Tuning an antibody Fv against a DUF3263 domain

A tryptophan, set in a loop between two lysines, is the lone aromatic residue at this site on a DUF3263 domain-containing protein from Actinomycetes. The rest is mostly helical, mixing arginines with small or aliphatic side chains. All structures and outcomes here are computed predictions, and none comes from an experiment.

Target: MPAVDQADTNDEDAPPPSPVDSGLTEREEQILAFERKWWKHAGAKEQAIRDAFDLSATRYYQLLNGLLDNPAALAAEPVVVARLRRLRSTRARSRRR

Starting Fv: VH: EVQLLESGGGLVQPGGSLRLSCAASGFTLDDYVLSWVRQAPGKGLEWVSAIVGDPDITYYADSVKGRFTISRDNSKNTLYLQMNSLRAEDTAVYYCAKIDDLPYYWGQGTLVTVSS VL: DIQMTQSPSSLSASVGDRVTITCRASQSINDYLNWYQQKPGKAPKLLIYAASNLQSGVPSRFSGSGSGTDFTLTISSLQPEDFATYYCQQTYINVKYTFGQGTKVEIK

This is the structural model for those sequences.
């Protein structure tokens, strides 16, 4: 019986954060790239989040919200970050009312 | 409804200067990605410049870098393109566009003619 | 910089024809490609975003396909109002969104 050793090696084989020009980790870069896509339906987006990141929607959006305040994110993805910062600000003002 | 209205085009001699304006209505400029795109007569579309707030980060095509300056005045809800050291090849209709999110919005354009 | 090359530069077709316009990027741009329609004296109008998504209010006879370097705009049944010039635009390089040279569609 062959032993199946799936080295799902997230810790040892995972590349370190790649701060080449961006100052962002690879995961952070991938999150910004993911947000460049145009998502029509929340359910489809949440499934794609689980598939791409192995995260719940709640944890994903917590990471994204923190990332939007990082100056390196604005430098790397100005259009996406500016849009998302504006949407966050509009939502915060609506909730206060 | 979002509207963009360009103005300030005209005839100018080579080496001259001109300032284009883009008045925005239906939204406030301050947190948006705005761009200038030009089209020479009978030719295709050429990206010129963009501005992303906050803070303002500006971008220029190589063909205009050092000669053109994009800016905005949020109190007047107006985007500007200051064009210096104009050349014949700068002759075009200049459009402003809002490109931060879909749908994109374009103005109707303003004609700049650089000719002796 | 990313060069966008459209083909053909112009074409003539009859009402009801299926029209296909292609766009090639000088490097992979994934699906970050828009298609615009421009009529004489007017600003460009967005038709297709992210290679294949139809913009709201655009007739369903327009469609887009492709990814990577090769992209296609298709008009399934050409109408008289489709006389225009069509441009592709890459949105892969942040804010520096370059255009193809255009394809003029003339109605016979």
């Amino acid at each position: 019986m062959p032993a199946v050793d799936q080295a799902d090696t997230n810790d040892e084989d995972a590349p370190p954060p790649s701060p080449v020009d961006s100052g962002l980790t690879e995961r952070e870069e991938q999150i910004l790239a993911f947000e460049r896509k145009w998502w029509k339906h929340a359910g489809a987006k949440e499934q794609a989040i689980r598939d791409a990141f192995d995260l719940s929607a709640t944890r994903y959006y917590q990471l994204l919200n923190g990332l939007l305040d990082n100056p390196a994110a604005l430098a790397a993805e100005p259009v996406v970050v500016a849009r998302l910062r504006r949407l966050r600000s509009t939502r915060a003002r609506s909730r206060r009312r | 409804e979002v509207q963009l209205l360009e103005s300030g085009g005209g005839l100018v001699q080579p080496g001259g200067s001109l300032r284009l304006s883009c008045a925005a209505s239906g939204f406030t400029l301050d947190d948006y990605v705005l761009s200038w795109v030009r089209q020479a007569p009978g030719k295709g579309l050429e990206w010129v410049s963009a501005i992303v707030g906050d803070p303002d980060i500006t971008y220029y095509a190589d063909s205009v870098k050092g000669r053109f300056t994009i800016s905005r005045d949020n109190s007047k809800n107006t985007l500007y393109l200051q064009m210096n050291s104009l050349r014949a090849e700068d002759t075009a209709v200049y459009y402003c566009a809002k490109i931060d999110d879909l749908p994109y919005y374009w103005g109707q354009g303003t004609l700049v003619t650089v000719s002796s | 910089d990313i060069q966008m090359t459209q083909s053909p530069s112009s074409l003539s077709a009859s009402v009801g024809d299926r029209v296909t316009i292609t766009c090639r990027a000088s490097q992979s741009i994934n699906d970050y490609l828009n298609w615009y329609q421009q009529k004489p004296g007017k600003a460009p109008k967005l038709l297709i975003y992210a290679a294949s998504n139809l913009q709201s209010g655009v007739p369903s006879r327009f469609s887009g396909s492709g990814s990577g370097t090769d992209f296609t705009l298709t008009i399934s049944s050409l109408q008289p109002e489709d006389f225009a010039t069509y441009y592709c635009q890459q949105t892969y390089i942040n804010v520096k969104y370059t255009f193809g040279q255009g394809t003029k569609v003339e109605i016979k």

Numbering is sequential along each chain. Binder residues carry HC (heavy chain) or LC (light chain), and unprefixed residues are the target's. Each candidate is built from, and compared with, the best design so far, its parent.

We begin with HC V52→W + I57→Y in CDR-H2, where the valine rests on P78 and the isoleucine on L74. The candidate is a far poorer predicted binder. It has no reliable pose, but two large rings may crowd a surface that suits compact side chains.

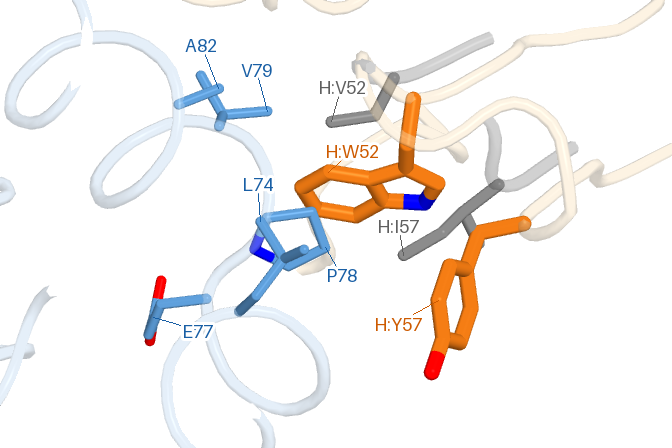
HC V52→W + I57→Y overlaid on the parent's pose near L74, P78 and V79, with old side chains gray, new ones orange and target residues blue. In every panel, a dashed line is a polar contact in that particular model; the discussion ignores those that don't recur across predictions.

HC I57→Y + Y59→T replaces the isoleucine on L74 and a tyrosine that grazes P78. This is expected to hurt. The placement is again uncertain; the shared tyrosine swap is a suspect, though it is not tested alone.

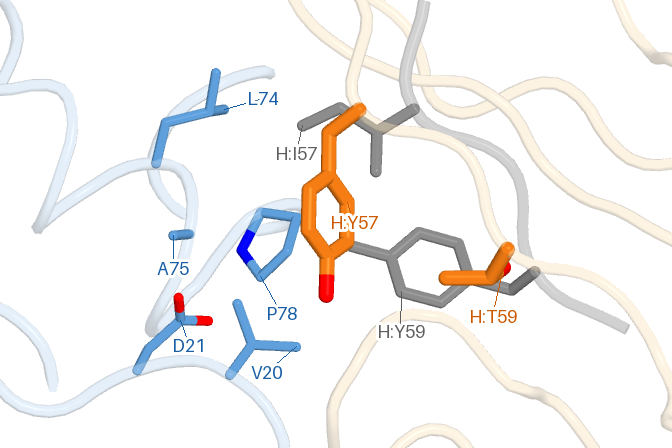
HC I57→Y + Y59→T with L74, A75 and P78.

HC D31→W + D100→E alters two aspartates at R86, the first lying against it and the second forming a salt bridge. The result is expected to be a weaker binder, with no dependable pose. Removing one charge and lengthening the other may spoil the arginine's acidic surroundings.

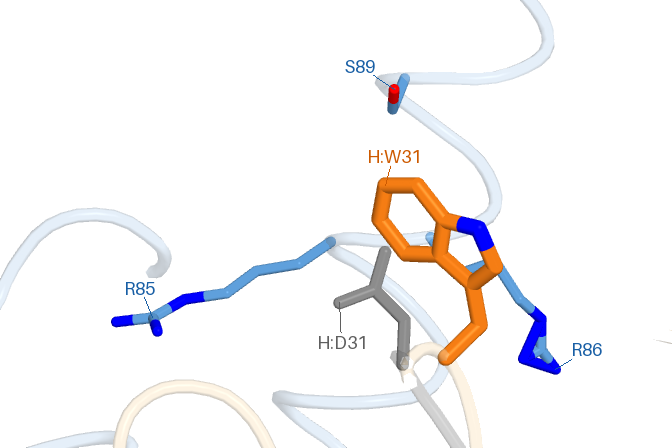
HC D31→W overlaid on the parent's pose beside R85 and R86.

In HC Y59→L + D101→A, the tyrosine only brushes P78, while the CDR-H3 aspartate sits against W38 and R83. The pair is predicted to be very damaging. There are no trustworthy contacts to read, but alanine would give up both packing and charge beside an arginine.

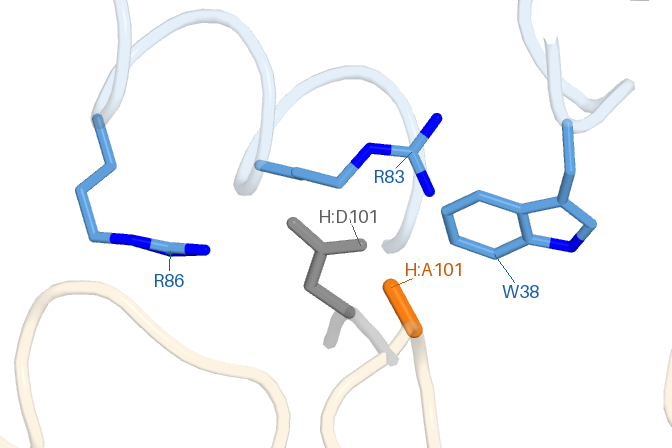
HC D101→A overlaid on the parent's pose among W38, R83 and R86.

HC I57→Y + D100→K changes the L74 contact and the salt-bridge partner of R86. A much weaker binder is expected, and it finds no convincing placement. Lysine plausibly repels R86, although the tyrosine may contribute too.

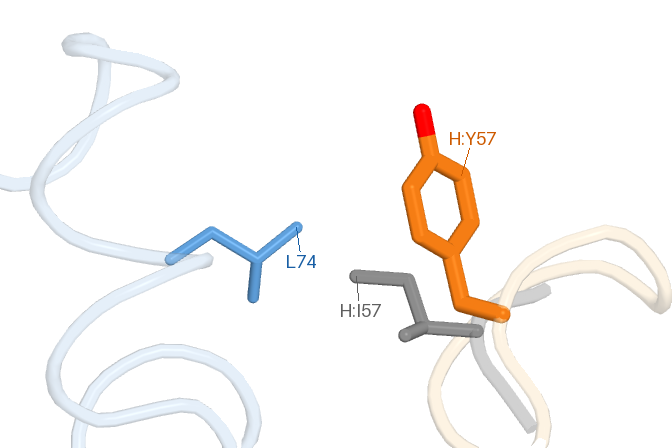
HC I57→Y overlaid on the parent's pose next to L74.

LC I93→K + N94→P moves to CDR-L3. The isoleucine has no lasting contact, while the asparagine hydrogen-bonds to E77 and the A76 backbone and leans on P78. The swaps are predicted to be tolerated, with no real gain. The pose shifts, the lysine stays free, and proline keeps only the P78 contact, suggesting those hydrogen bonds are dispensable.

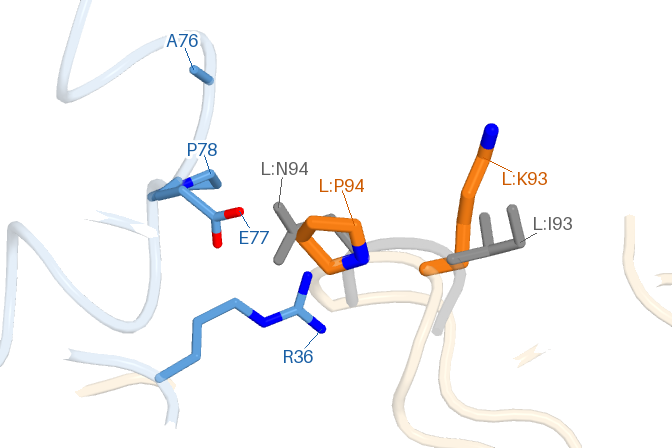
LC I93→K + N94→P near R36, E77 and P78, with the parent overlaid on the new pose.

HC V52→Y + L102→Y puts rings in place of the valine on P78 and the CDR-H3 leucine on W38. This is expected to hurt badly, and no clear pose emerges. Both aromatics tried at HC 52 accompany large losses, hinting at limited room, though each has a companion swap.

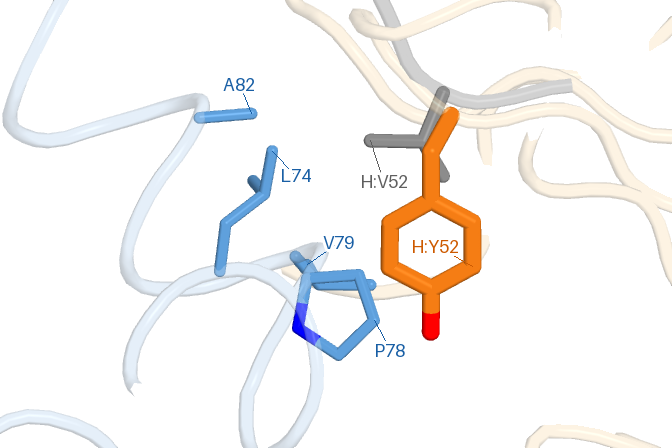
HC V52→Y overlaid on the parent's pose near L74, P78 and V79.

HC D31→E + D54→E lengthens the CDR-H1 acid lying on R86 and a CDR-H2 acid that skims R85. The candidate is a better predicted binder and becomes the parent. HC E31 still packs on R86 and adds a backbone hydrogen bond to it, and HC E54 makes one to R85. In the shifted pose, HC V33 gains P78, HC V52 gains L74 and HC P55 reaches P71, while HC L102 leaves W38. The benefit may come from this reseating with the negative charges preserved.

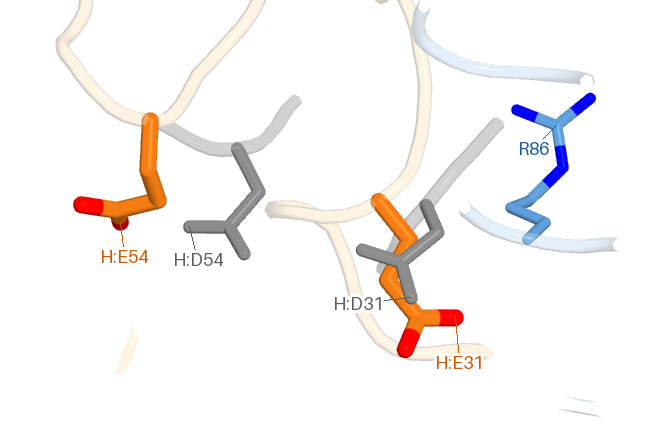
HC D31→E + D54→E with R86.

HC L102→Q + LC N94→P replaces a leucine now without a steady partner and an asparagine now simply resting on P78. This is predicted to be advantageous, and both swaps are kept. Proline stays on P78 and glutamine makes no stable contact, while HC Y59 loses A75 and P78 and HC D100 loses V79. The contacts do not explain the gain; shedding an unused hydrophobic group or stiffening CDR-L3 might.

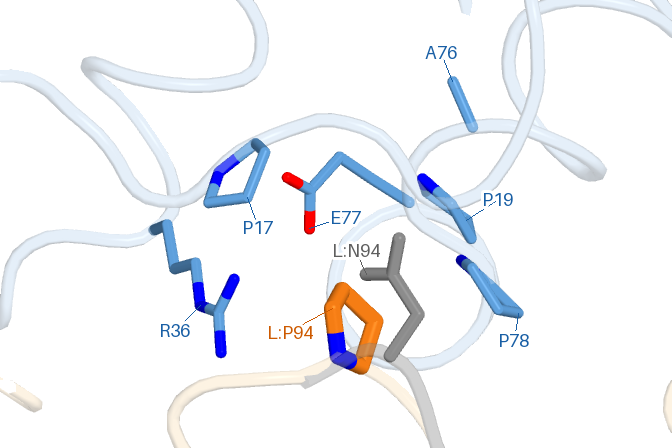
LC N94→P near A76, E77 and P78, with the parent overlaid on the new pose.

HC Y32→D + LC T91→W changes a tyrosine lying on R86 and a threonine with a backbone hydrogen bond to R36. It makes a poorer predicted binder. The aspartate keeps the packing and adds a salt bridge to R86, but the tryptophan loses the hydrogen bond and only grazes R36 and W39. Its bulk may cost more than the new ion pair returns, or the tyrosine ring may be missed.

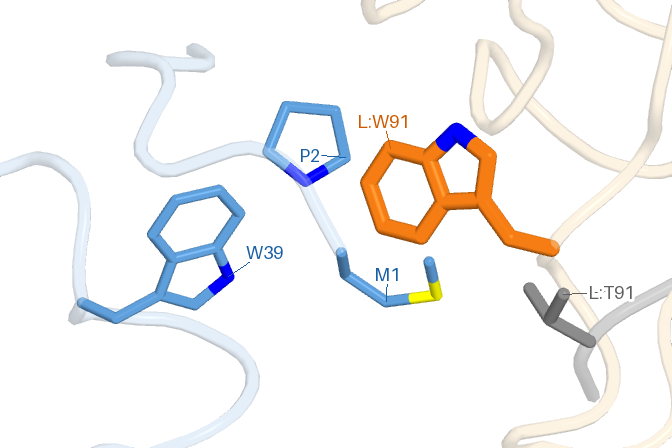
LC T91→W with M1, P2 and W39.

HC P103→T is a single swap at a CDR-H3 position with no consistent target contact. It is expected to help and is carried forward. Threonine has no steady contact either, so the effect is probably indirect, perhaps from releasing proline's constraint on the loop backbone.

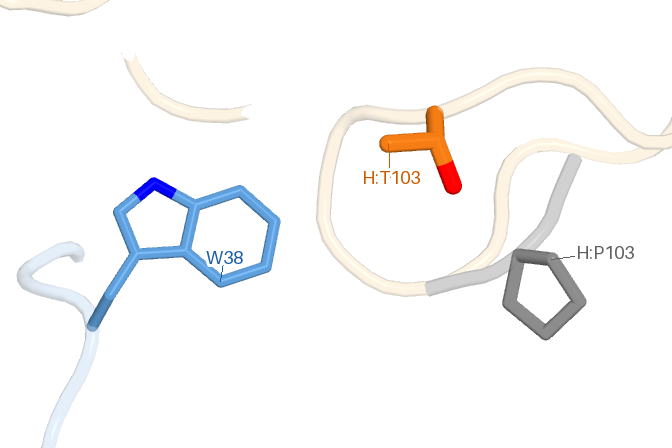
HC P103→T near W38, with the parent overlaid on the new pose.

HC G53→W + LC V95→L enlarges a glycine just within reach of L74 and R85 and a valine on P78. The combination is predicted to be severely damaging. Yet tryptophan packs on R85 and makes a backbone hydrogen bond to it, leucine retains P78, and HC Q102 gains a hydrogen bond to R36. These contacts cannot account for the loss, though either larger residue could strain its loop.

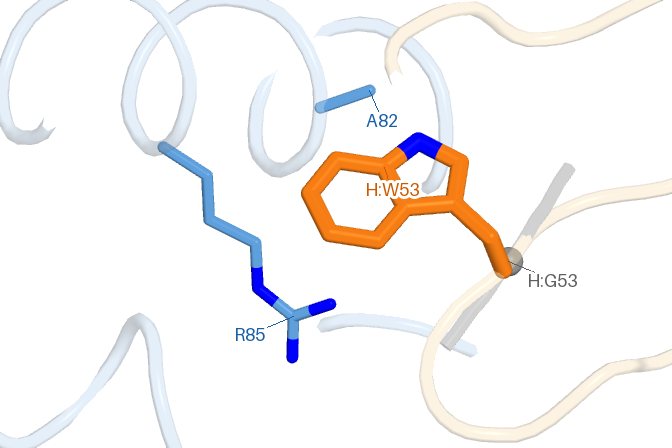
HC G53→W beside A82 and R85.

HC G53→E + LC I93→Y revisits that glycine near L74 and R85, along with an isoleucine now brushing R36. Predicted binding is essentially unchanged, so the parent stays. Glutamate remains marginal, tyrosine makes a backbone hydrogen bond to R36, HC Y59 regains A75 and P78, and LC P94 meets E77. HC 53 apparently need not be glycine, and added contacts need not pay.

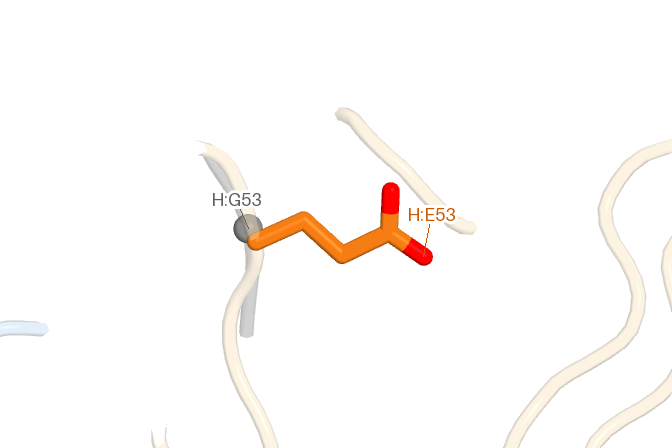
HC G53→E, with no target residue near enough to show.

HC D56→E + LC I93→K changes a CDR-H2 aspartate with no steady partner and the isoleucine brushing R36. This is expected to be a stronger binder and becomes the parent. Neither new side chain engages the target firmly, but HC P55 adds L74, and HC Y59 packs on P78 and hydrogen-bonds to the A75 backbone. Better seating of CDR-H2 may contribute, although the same HC Y59 contacts brought no net gain in the previous candidate.

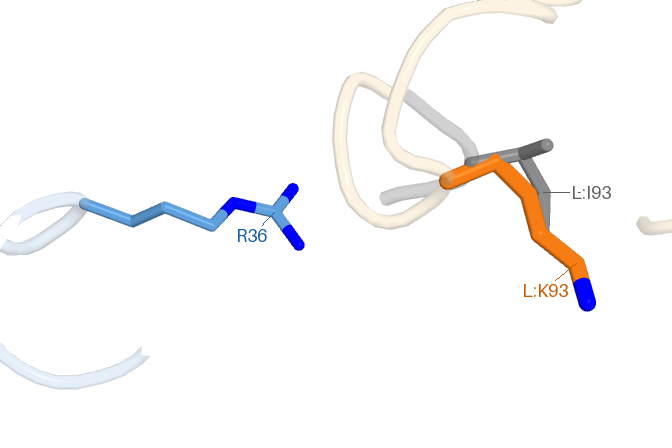
LC I93→K beside R36.

LC N30→D + T91→A alters a CDR-L1 asparagine without regular contacts and the threonine bonded to R36. The swaps are predicted to be neutral and are not kept. Aspartate stays unengaged, alanine preserves the backbone hydrogen bond, and HC Q102 picks up W38. That bond seems to need no hydroxyl, surviving with a small side chain though not with tryptophan.

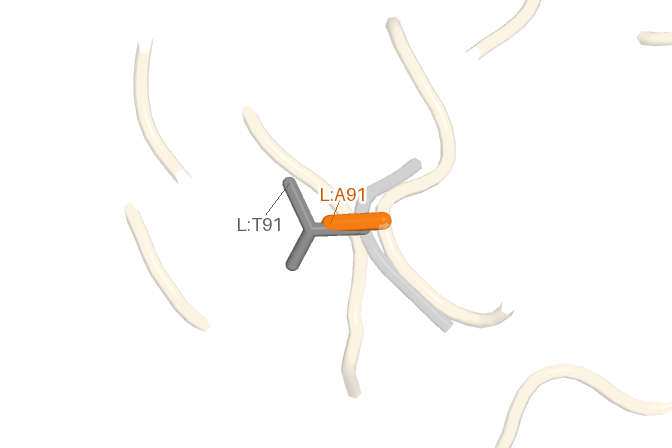
LC T91→A, with no target residue near enough to show.

The best design overall carries HC D31→E + D54→E + D56→E + L102→Q + P103→T and LC I93→K + N94→P. It is a far better predicted binder than the start, with a confidently modelled interface.

Final Fv: VH: EVQLLESGGGLVQPGGSLRLSCAASGFTLDEYVLSWVRQAPGKGLEWVSAIVGEPEITYYADSVKGRFTISRDNSKNTLYLQMNSLRAEDTAVYYCAKIDDQTYYWGQGTLVTVSS VL: DIQMTQSPSSLSASVGDRVTITCRASQSINDYLNWYQQKPGKAPKLLIYAASNLQSGVPSRFSGSGSGTDFTLTISSLQPEDFATYYCQQTYKPVKYTFGQGTKVEIK

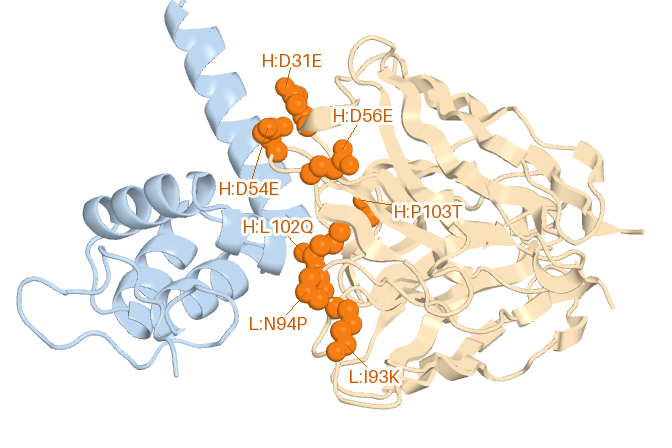
The final complex, with the target pale blue, the binder pale orange and side chains that differ from the start as orange spheres.

The predictions favor acids facing this target's helical arginines: aspartates at HC 100 and 101 for salt bridges to R86 and R83, and glutamates at HC 31 and 54 beside R86 and R85. The nonpolar stretch from P71 to V79 suits compact aliphatic residues, namely HC V33, V52, P55, I57 and I99, with HC Y59 on P78 and LC P94 against E77. Existing tyrosines cover the longer side chains, HC Y32 on R86, LC Y32 on R36 and LC Y49 on W38. R36 also makes backbone hydrogen bonds with HC Q102, LC Y92 and a small residue at LC 91, and threonine is preferred to proline at HC 103.

The predictions disfavor new aromatics at HC 31, 52, 53 and 57 or LC 91, and loss or reversal of the CDR-H3 charges. Those warnings all come from paired swaps, so the blame on any one position remains an inference.